# Side-chain preferences of a minibinder against a DUF4864 domain-containing protein

A tryptophan, the only one in the target, marks the site studied here on a DUF4864 domain-containing protein from Hyphomicrobiales. The binder is a miniprotein of 63 residues. All structures and binding effects described below are computed, and none has been measured.

Target sequence: MGRLTLQTVAVVTVAMVMGMYALPARADDASDTRAVISAQMQAFRQGNADAAYSFAAPGIRAIFPTPEGFLAMVMNGYAPVYQANDVTYGPIGTEGSGLRQEVFITDREGRSWIASYTLERQPDGSLKITSCAIRRGTDVST

Starting binder sequence: GIEFPILESKRERPVANARRFLEENGISLSRMRVEEIDDDYVSLVFDIDDPAILSRIYEAMMA

Here is the predicted structure of the unmutated complex.
Amino acid sequence: MGRLTLQTVAVVTVAMVMGMYALPARADDASDTRAVISAQMQAFRQGNADAAYSFAAPGIRAIFPTPEGFLAMVMNGYAPVYQANDVTYGPIGTEGSGLRQEVFITDREGRSWIASYTLERQPDGSLKITSCAIRRGTDVST
Amino acid sequence: GIEFPILESKRERPVANARRFLEENGISLSRMRVEEIDDDYVSLVFDIDDPAILSRIYEAMMA
């Protein structure tokens, strides 16, 4: 007669150890990406250059070595992002070692824009913005 | 290439300043081009990977 109880205990123990090594997935990349982008846009609305700059990846910081210079660049070249009135998060996908998030923006004049963001996880686990490209979107009303 | 978007209506000074920077630093003008994004924006695109040079170009553009 076999001893089912000993094997059951061993299986449960192995499953618990395997579960520990297969750590739960970190927070959803989509929700983390939205949090980063929305937090940076909130920093723009508050005029908080240091906070807005904190979300930029090292490659951006190498080109724009001060928060004030970074903010000025955003104001000059990315006004629809800087002054976003309404924001909707579109598709997200992987791109290389990072993520690409499409963001749909309506500016204060009612014009539609698409801001295409790339992001990469940093060694500390945070997501940082590596690039942003902006183009006109299709307006819904004509 | 690395690109810097600017307002179409205000493109003349940044383009002229970037061109001057390249010439003064012995960098071929073929390393820069201006690309239309839409009616409101153009992009200055640089075939340059050095972030220190790109930083100096941007400063020159907006001087």

The target's tryptophan, W113, belongs to a strand surface with R111, I134, R135 and R136. Helices and loops supply the rest of the site, including I63, F64, M73, G77, Y78 and P80. Each design is compared with the parent sequence, the best so far, and its edits are carried forward only if it improves on that sequence.

## 1. I2→F and P5→S

With I2→F and P5→S in its first strand, the binder outperforms the starting sequence in silico. Where I2 only grazed target I63, F2 rests against I63 and F64. S5 keeps proline's contacts with target G77 and Y78 and adds hydrogen bonds, to the G77 backbone and from its own backbone to Y78. Binder I37 also gains target I134. Better hydrophobic burial and relief from proline, which lacks an amide hydrogen, may both contribute. This becomes the parent sequence.

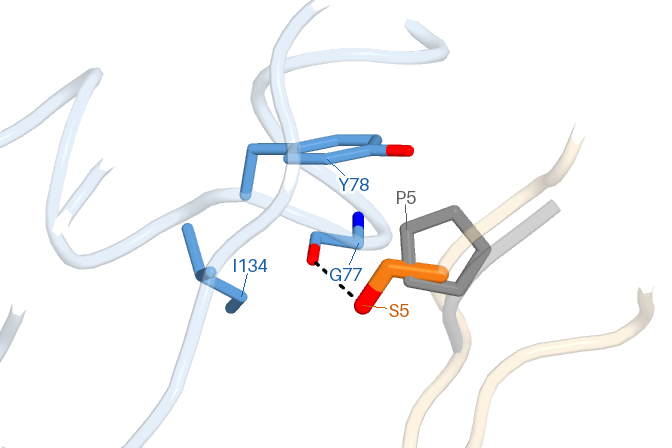
P5→S beside target G77, Y78 and I134, with the old side chain gray, the new one orange and target residues blue. Here and below, any dashes link polar atoms that lie close in one sampled model; only those that persist from model to model count as bonds in the text.

## 2. E3→D and F4→Q

The first-strand edits E3→D and F4→Q give a far poorer predicted binder. E3 was marginal to the interface, whereas F4 lay against target I63 and F64. The variant cannot be placed reliably, plausibly because polar glutamine is a poor partner for that hydrophobic patch.

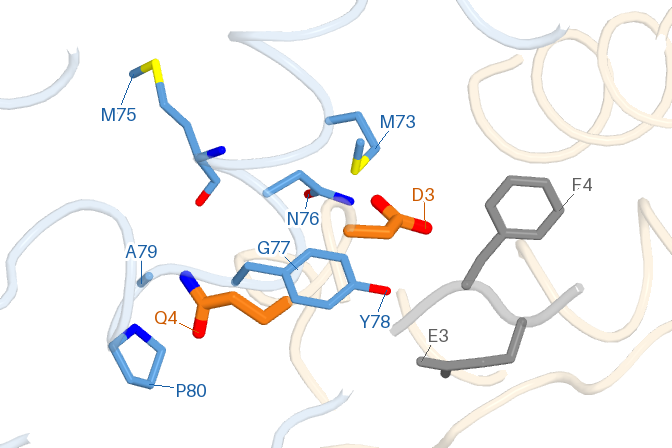
F4→Q and E3→D laid onto the parent's pose, near target M73, G77 and Y78.

## 3. F2→L, L7→Y, P51→D and L54→F

Predicted affinity is much lower after F2→L, L7→Y, P51→D and L54→F. In the parent sequence, F2 and L54 meet target I63, P51 meets A62, and L7 brushes N76. No dependable complex emerges. Reshaping the packing around I63, or bringing a charge beside A62, could be responsible.

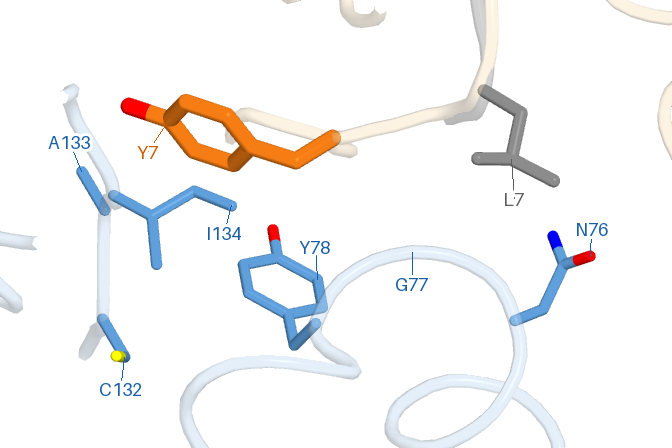
L7→Y laid onto the parent's pose, near target N76, G77 and Y78.

## 4. E3→Y, F4→P, S55→Q and Y58→I

Combining E3→Y, F4→P, S55→Q and Y58→I yields a design that greatly underperforms in silico, with no credible binding mode. Proline may distort the first strand while removing the F4 ring. In the second helix, the edits replace S55, which hydrogen-bonded to the backbone of target I63, and Y58, which covered target F64 and M73.

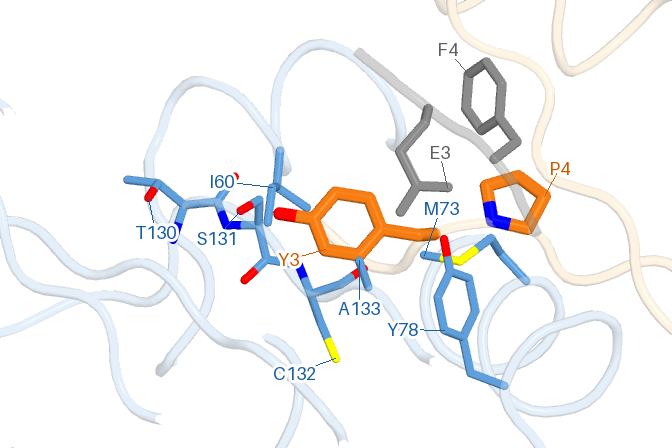
E3→Y and F4→P laid onto the parent's pose, near target M73, Y78 and A133.

## 5. Y41→H and Y58→F

Y41→H with Y58→F makes a much poorer predicted binder. Y41, in the third strand, spanned target G77, P80, W113 and I134, a surface the smaller, more polar histidine may cover badly. Position 58 loses only a hydroxyl, but the variant's placement is uncertain and either edit could matter.

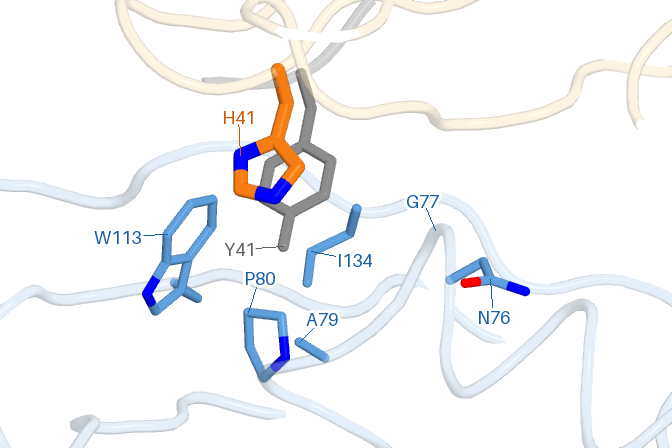
Y41→H beside target G77, P80, W113 and I134.

## 6. L54→A and Y58→F

When L54→A accompanies Y58→F, predicted affinity is far lower. These second-helix positions faced target I63, F64 and M73, and the binder now finds no settled position. Alanine probably leaves a gap beside I63, although the missing tyrosine hydroxyl may also count.

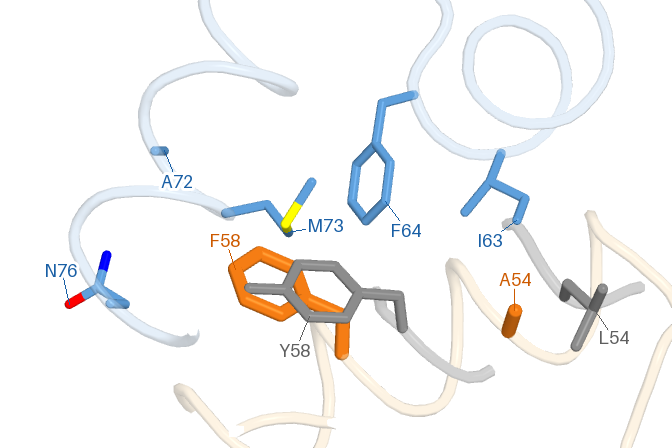
Y58→F and L54→A beside target I63, F64 and M73.

## 7. P14→E and E59→Q

P14→E and E59→Q produce a better predicted binder, and both enter the parent sequence. Neither position holds a steady contact with the target before or after, so contacts do not explain the gain. Removing proline from the first helix might stabilize the fold.

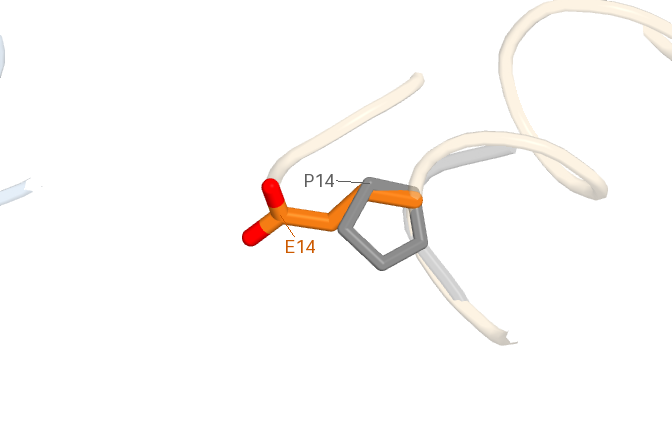
P14→E, with no target residue close enough to draw.

## 8. F2→V, I37→L, L54→I and S55→T

The design carrying F2→V, I37→L, L54→I and S55→T underperforms badly in silico. Binder I37 touched target I134, while F2, L54 and S55 gathered around I63. The latter positions all become β-branched, which may fit poorly there and is less favorable in a helix. No trustworthy pose is available to check this.

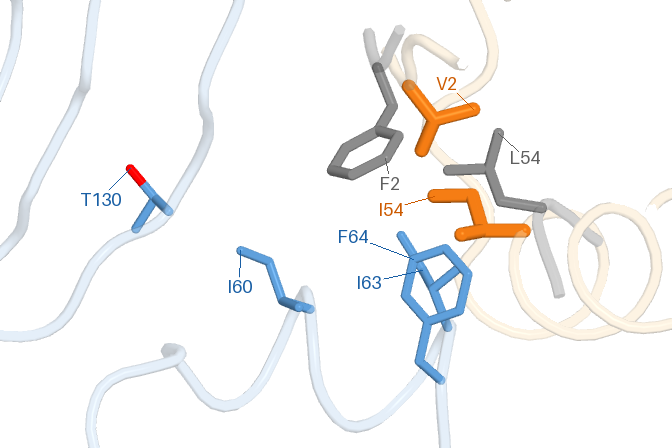
F2→V and L54→I laid onto the parent's pose, near target I60, I63 and F64.

## 9. E12→D and I37→T

Predicted affinity is lower with E12→D and I37→T. Position 12, in the first helix, has no lasting target contact in either form. In the binder's loop, T37 gives up isoleucine's contact with target I134, and contact with W113 passes from binder D38 to D40. This rearrangement is a possible cause.

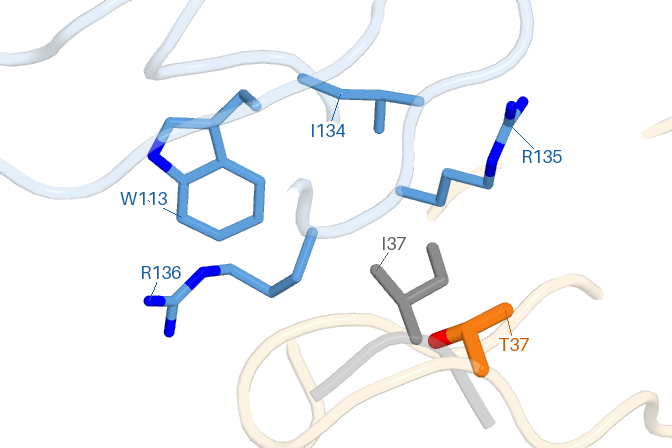
I37→T beside target W113, I134, R135 and R136.

## 10. F4→E and Y58→F

A far poorer predicted binder results from F4→E and Y58→F. Both original rings met target F64, and the variant has no well-defined complex. Burying glutamate against target I63 and F64 should be costly, though its effect is not separated from that of Y58→F.

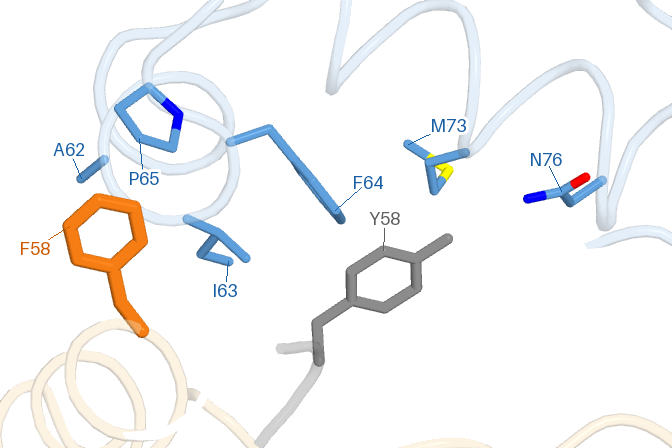
Y58→F laid onto the parent's pose, near target I63, F64 and M73.

## 11. S5→M and I37→F

With S5→M and I37→F, the design underperforms in silico by a wide margin. M5 reaches target Y78 and I134 but lacks serine's hydrogen bonds to G77 and Y78, while F37 lies against target R135 instead of I134. Added hydrophobic bulk apparently cannot replace the close polar fit.

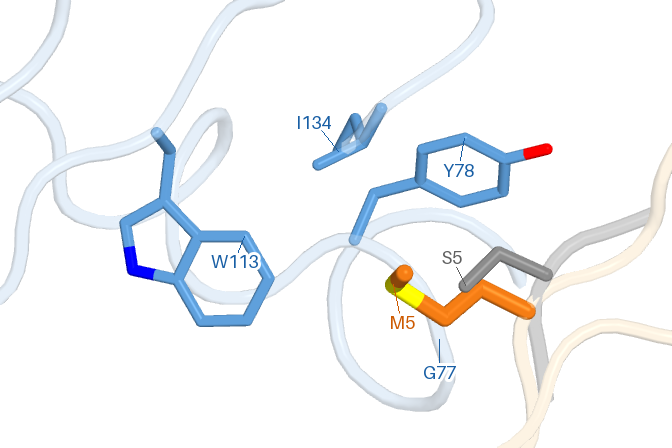
S5→M beside target G77, Y78, W113 and I134.

## 12. D40→T and L54→K

D40→T and L54→K lower predicted affinity sharply. Threonine cannot form the salt bridge that the binder's loop residue D40 made with target R111, and lysine brings a charge to where leucine met target I63. Either could explain why the binder is no longer placed with confidence.

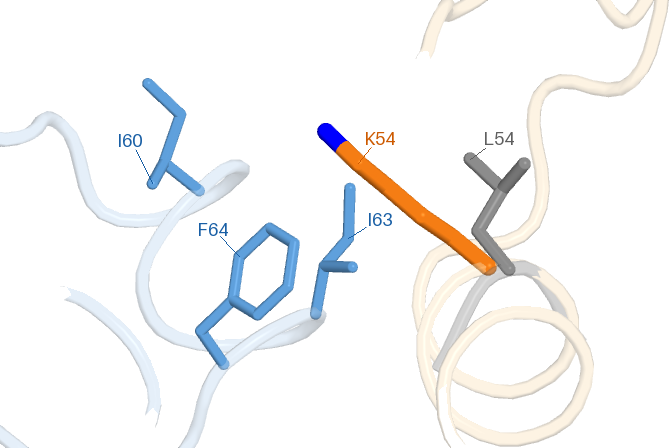
L54→K laid onto the parent's pose, near target I60, I63 and F64.

## 13. P51→I and Y58→I

The second-helix edits P51→I and Y58→I give a much poorer predicted binder. I51 touches target I63 as well as A62, but I58 retains only F64 and loses M73. Binder F4 also leaves I63 and F64 for target Y78, and binder L7 settles against N76. The shift suggests that this helix helps seat the first strand on the hydrophobic patch.

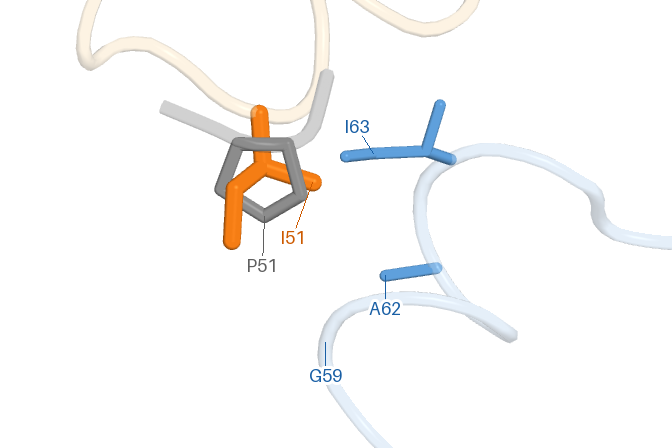
P51→I beside target G59, A62 and I63.

## 14. G1→M, E3→R, E12→D and S43→P

Predicted affinity is higher with G1→M, E3→R, E12→D and S43→P, and all join the parent sequence. None of the new residues contacts the target steadily. Instead, binder D39 now lies against target R135 and R136 and hydrogen-bonds to the R136 backbone. Meanwhile F2 loses target F64, S5 its backbone bond to Y78, and I37 its contact with I134. The benefit seems indirect, perhaps through repositioning of the acidic loop, and cannot be assigned to one edit.

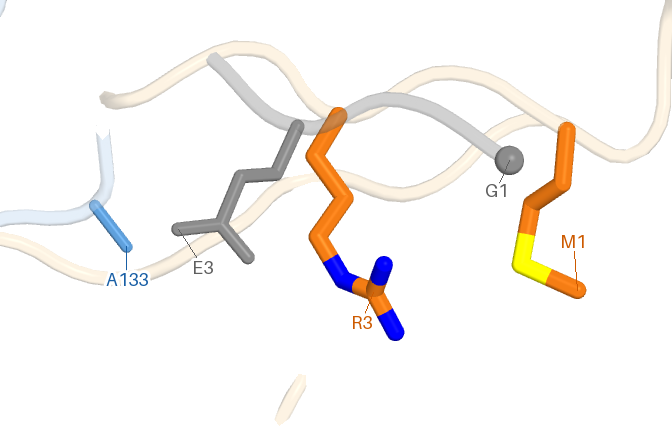
E3→R and G1→M, shown with target A133.

## 15. F4→Y, S5→A, S55→A and M62→L

After F4→Y, S5→A, S55→A and M62→L, the binder strongly underperforms in silico and lacks a reliable pose. The serines had hydrogen-bonded to the target backbone at G77 and I63, whereas M62 only skimmed N76. Removing their hydroxyls, or adding one where F4 met I63 and F64, may spoil the fit.

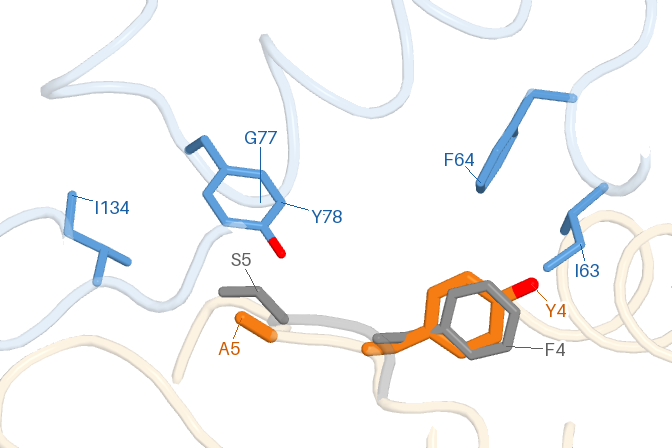
S5→A and F4→Y laid onto the parent's pose, near target I63, F64, G77 and Y78.

## 16. F4→H and L54→A

Pairing F4→H with L54→A makes a far poorer predicted binder. Both original side chains leaned on target I63, and F4 also on F64. The binding geometry is now unresolved, consistent with a polar ring and a methyl group offering too little nonpolar surface.

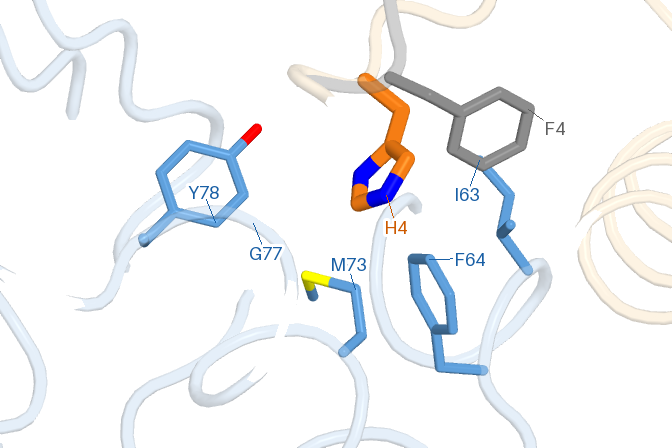
F4→H beside target I63, F64 and M73.

## 17. F2→L and Y58→F

F2→L and Y58→F leave predicted affinity much lower, without a convincing complex. F2 had met target I63, and Y58 had met F64 and M73. Both replacements are hydrophobic, which suggests that shape at position 2, or the hydroxyl at 58, matters beyond hydrophobicity alone.

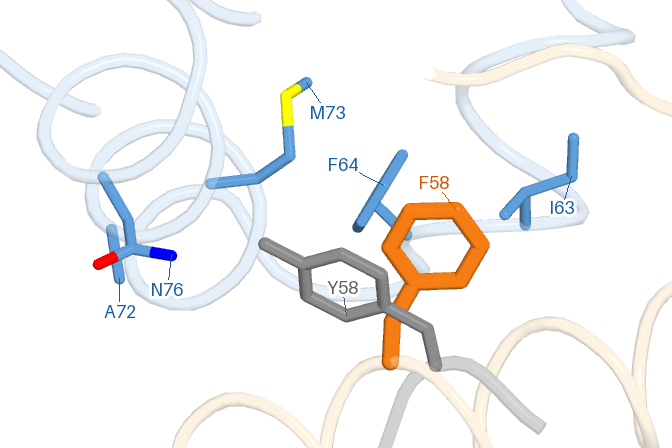
Y58→F beside target F64, M73 and N76.

## 18. L7→Y and P51→V

The design with L7→Y and P51→V underperforms heavily in silico. Where L7 only brushed target N76, Y7 lies against N76 and G77 and hydrogen-bonds to the A79 backbone. V51 keeps proline's contacts with target A62 and I63. These richer contacts do not account for the decline.

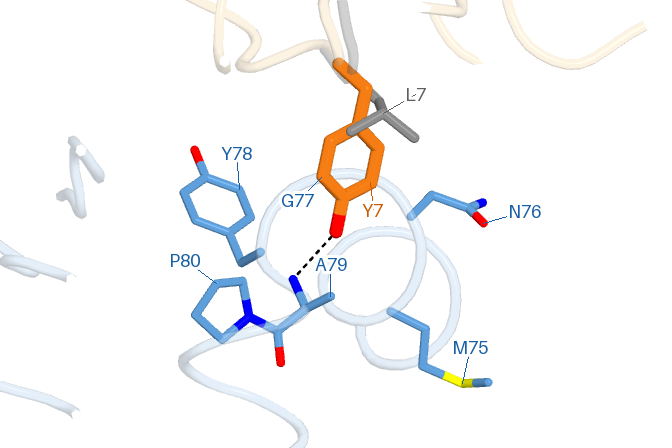
L7→Y beside target N76, G77 and A79.

## 19. L7→V and Y41→T

Predicted affinity is far lower for L7→V with Y41→T. Position 7 still only grazes target N76, but T41 keeps just W113, losing G77, P80 and I134. Binder D39 also releases target R135 and R136, and D38 takes over the backbone hydrogen bond. Loss of the broad aromatic ring is the likelier cause.

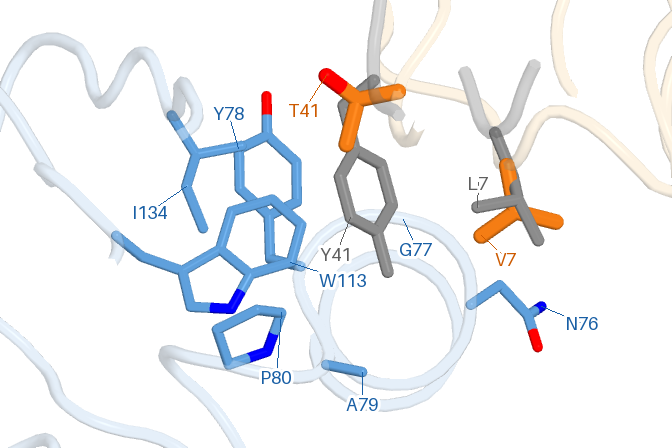
Y41→T and L7→V beside target N76, P80, W113 and I134.

## What the target asks of a binder

Design 14 is the best overall, a far better predicted binder than the start, with a confidently modelled interface. It carries G1→M, I2→F, E3→R, P5→S, E12→D, P14→E, S43→P and E59→Q.

Final binder sequence: MFRFSILESKRDREVANARRFLEENGISLSRMRVEEIDDDYVPLVFDIDDPAILSRIYQAMMA

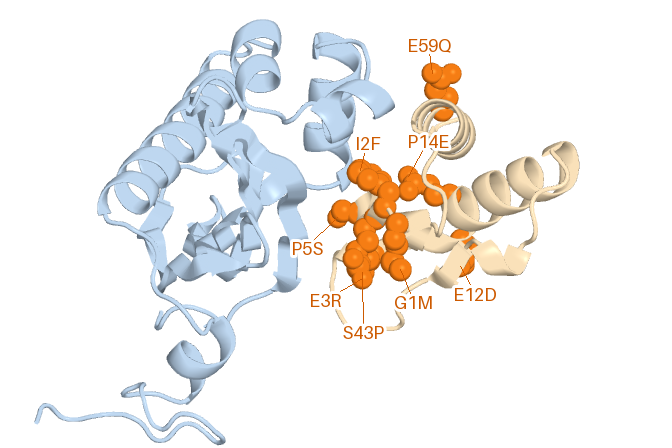
The final complex, with the target pale blue, the binder pale orange and side chains that differ from the start as orange spheres.

The predictions favor closely fitted nonpolar cover for target A62, I63, F64 and M73, supplied by phenylalanines at binder positions 2 and 4, proline at 51, leucine at 54 and tyrosine at 58. They favor small serines at 5 and 55, which hydrogen-bond to the target backbone. Around target W113, they favor a tyrosine at 41 broad enough to reach G77, P80 and I134 as well. Beside it, binder D39 engages the backbone of target R136, and D40 forms a salt bridge with its side chain.

Because edits always came in groups, these preferences are inferences about individual positions. The predictions argue against charged or polar replacements at 4 and 54, smaller side chains at 2, 41 and 58, and replacing P51 or either serine. Even the conservative Y58→F appears only in much poorer predicted binders. Extra contacts alone do not ensure higher predicted affinity, while edits outside the contact surface can raise it.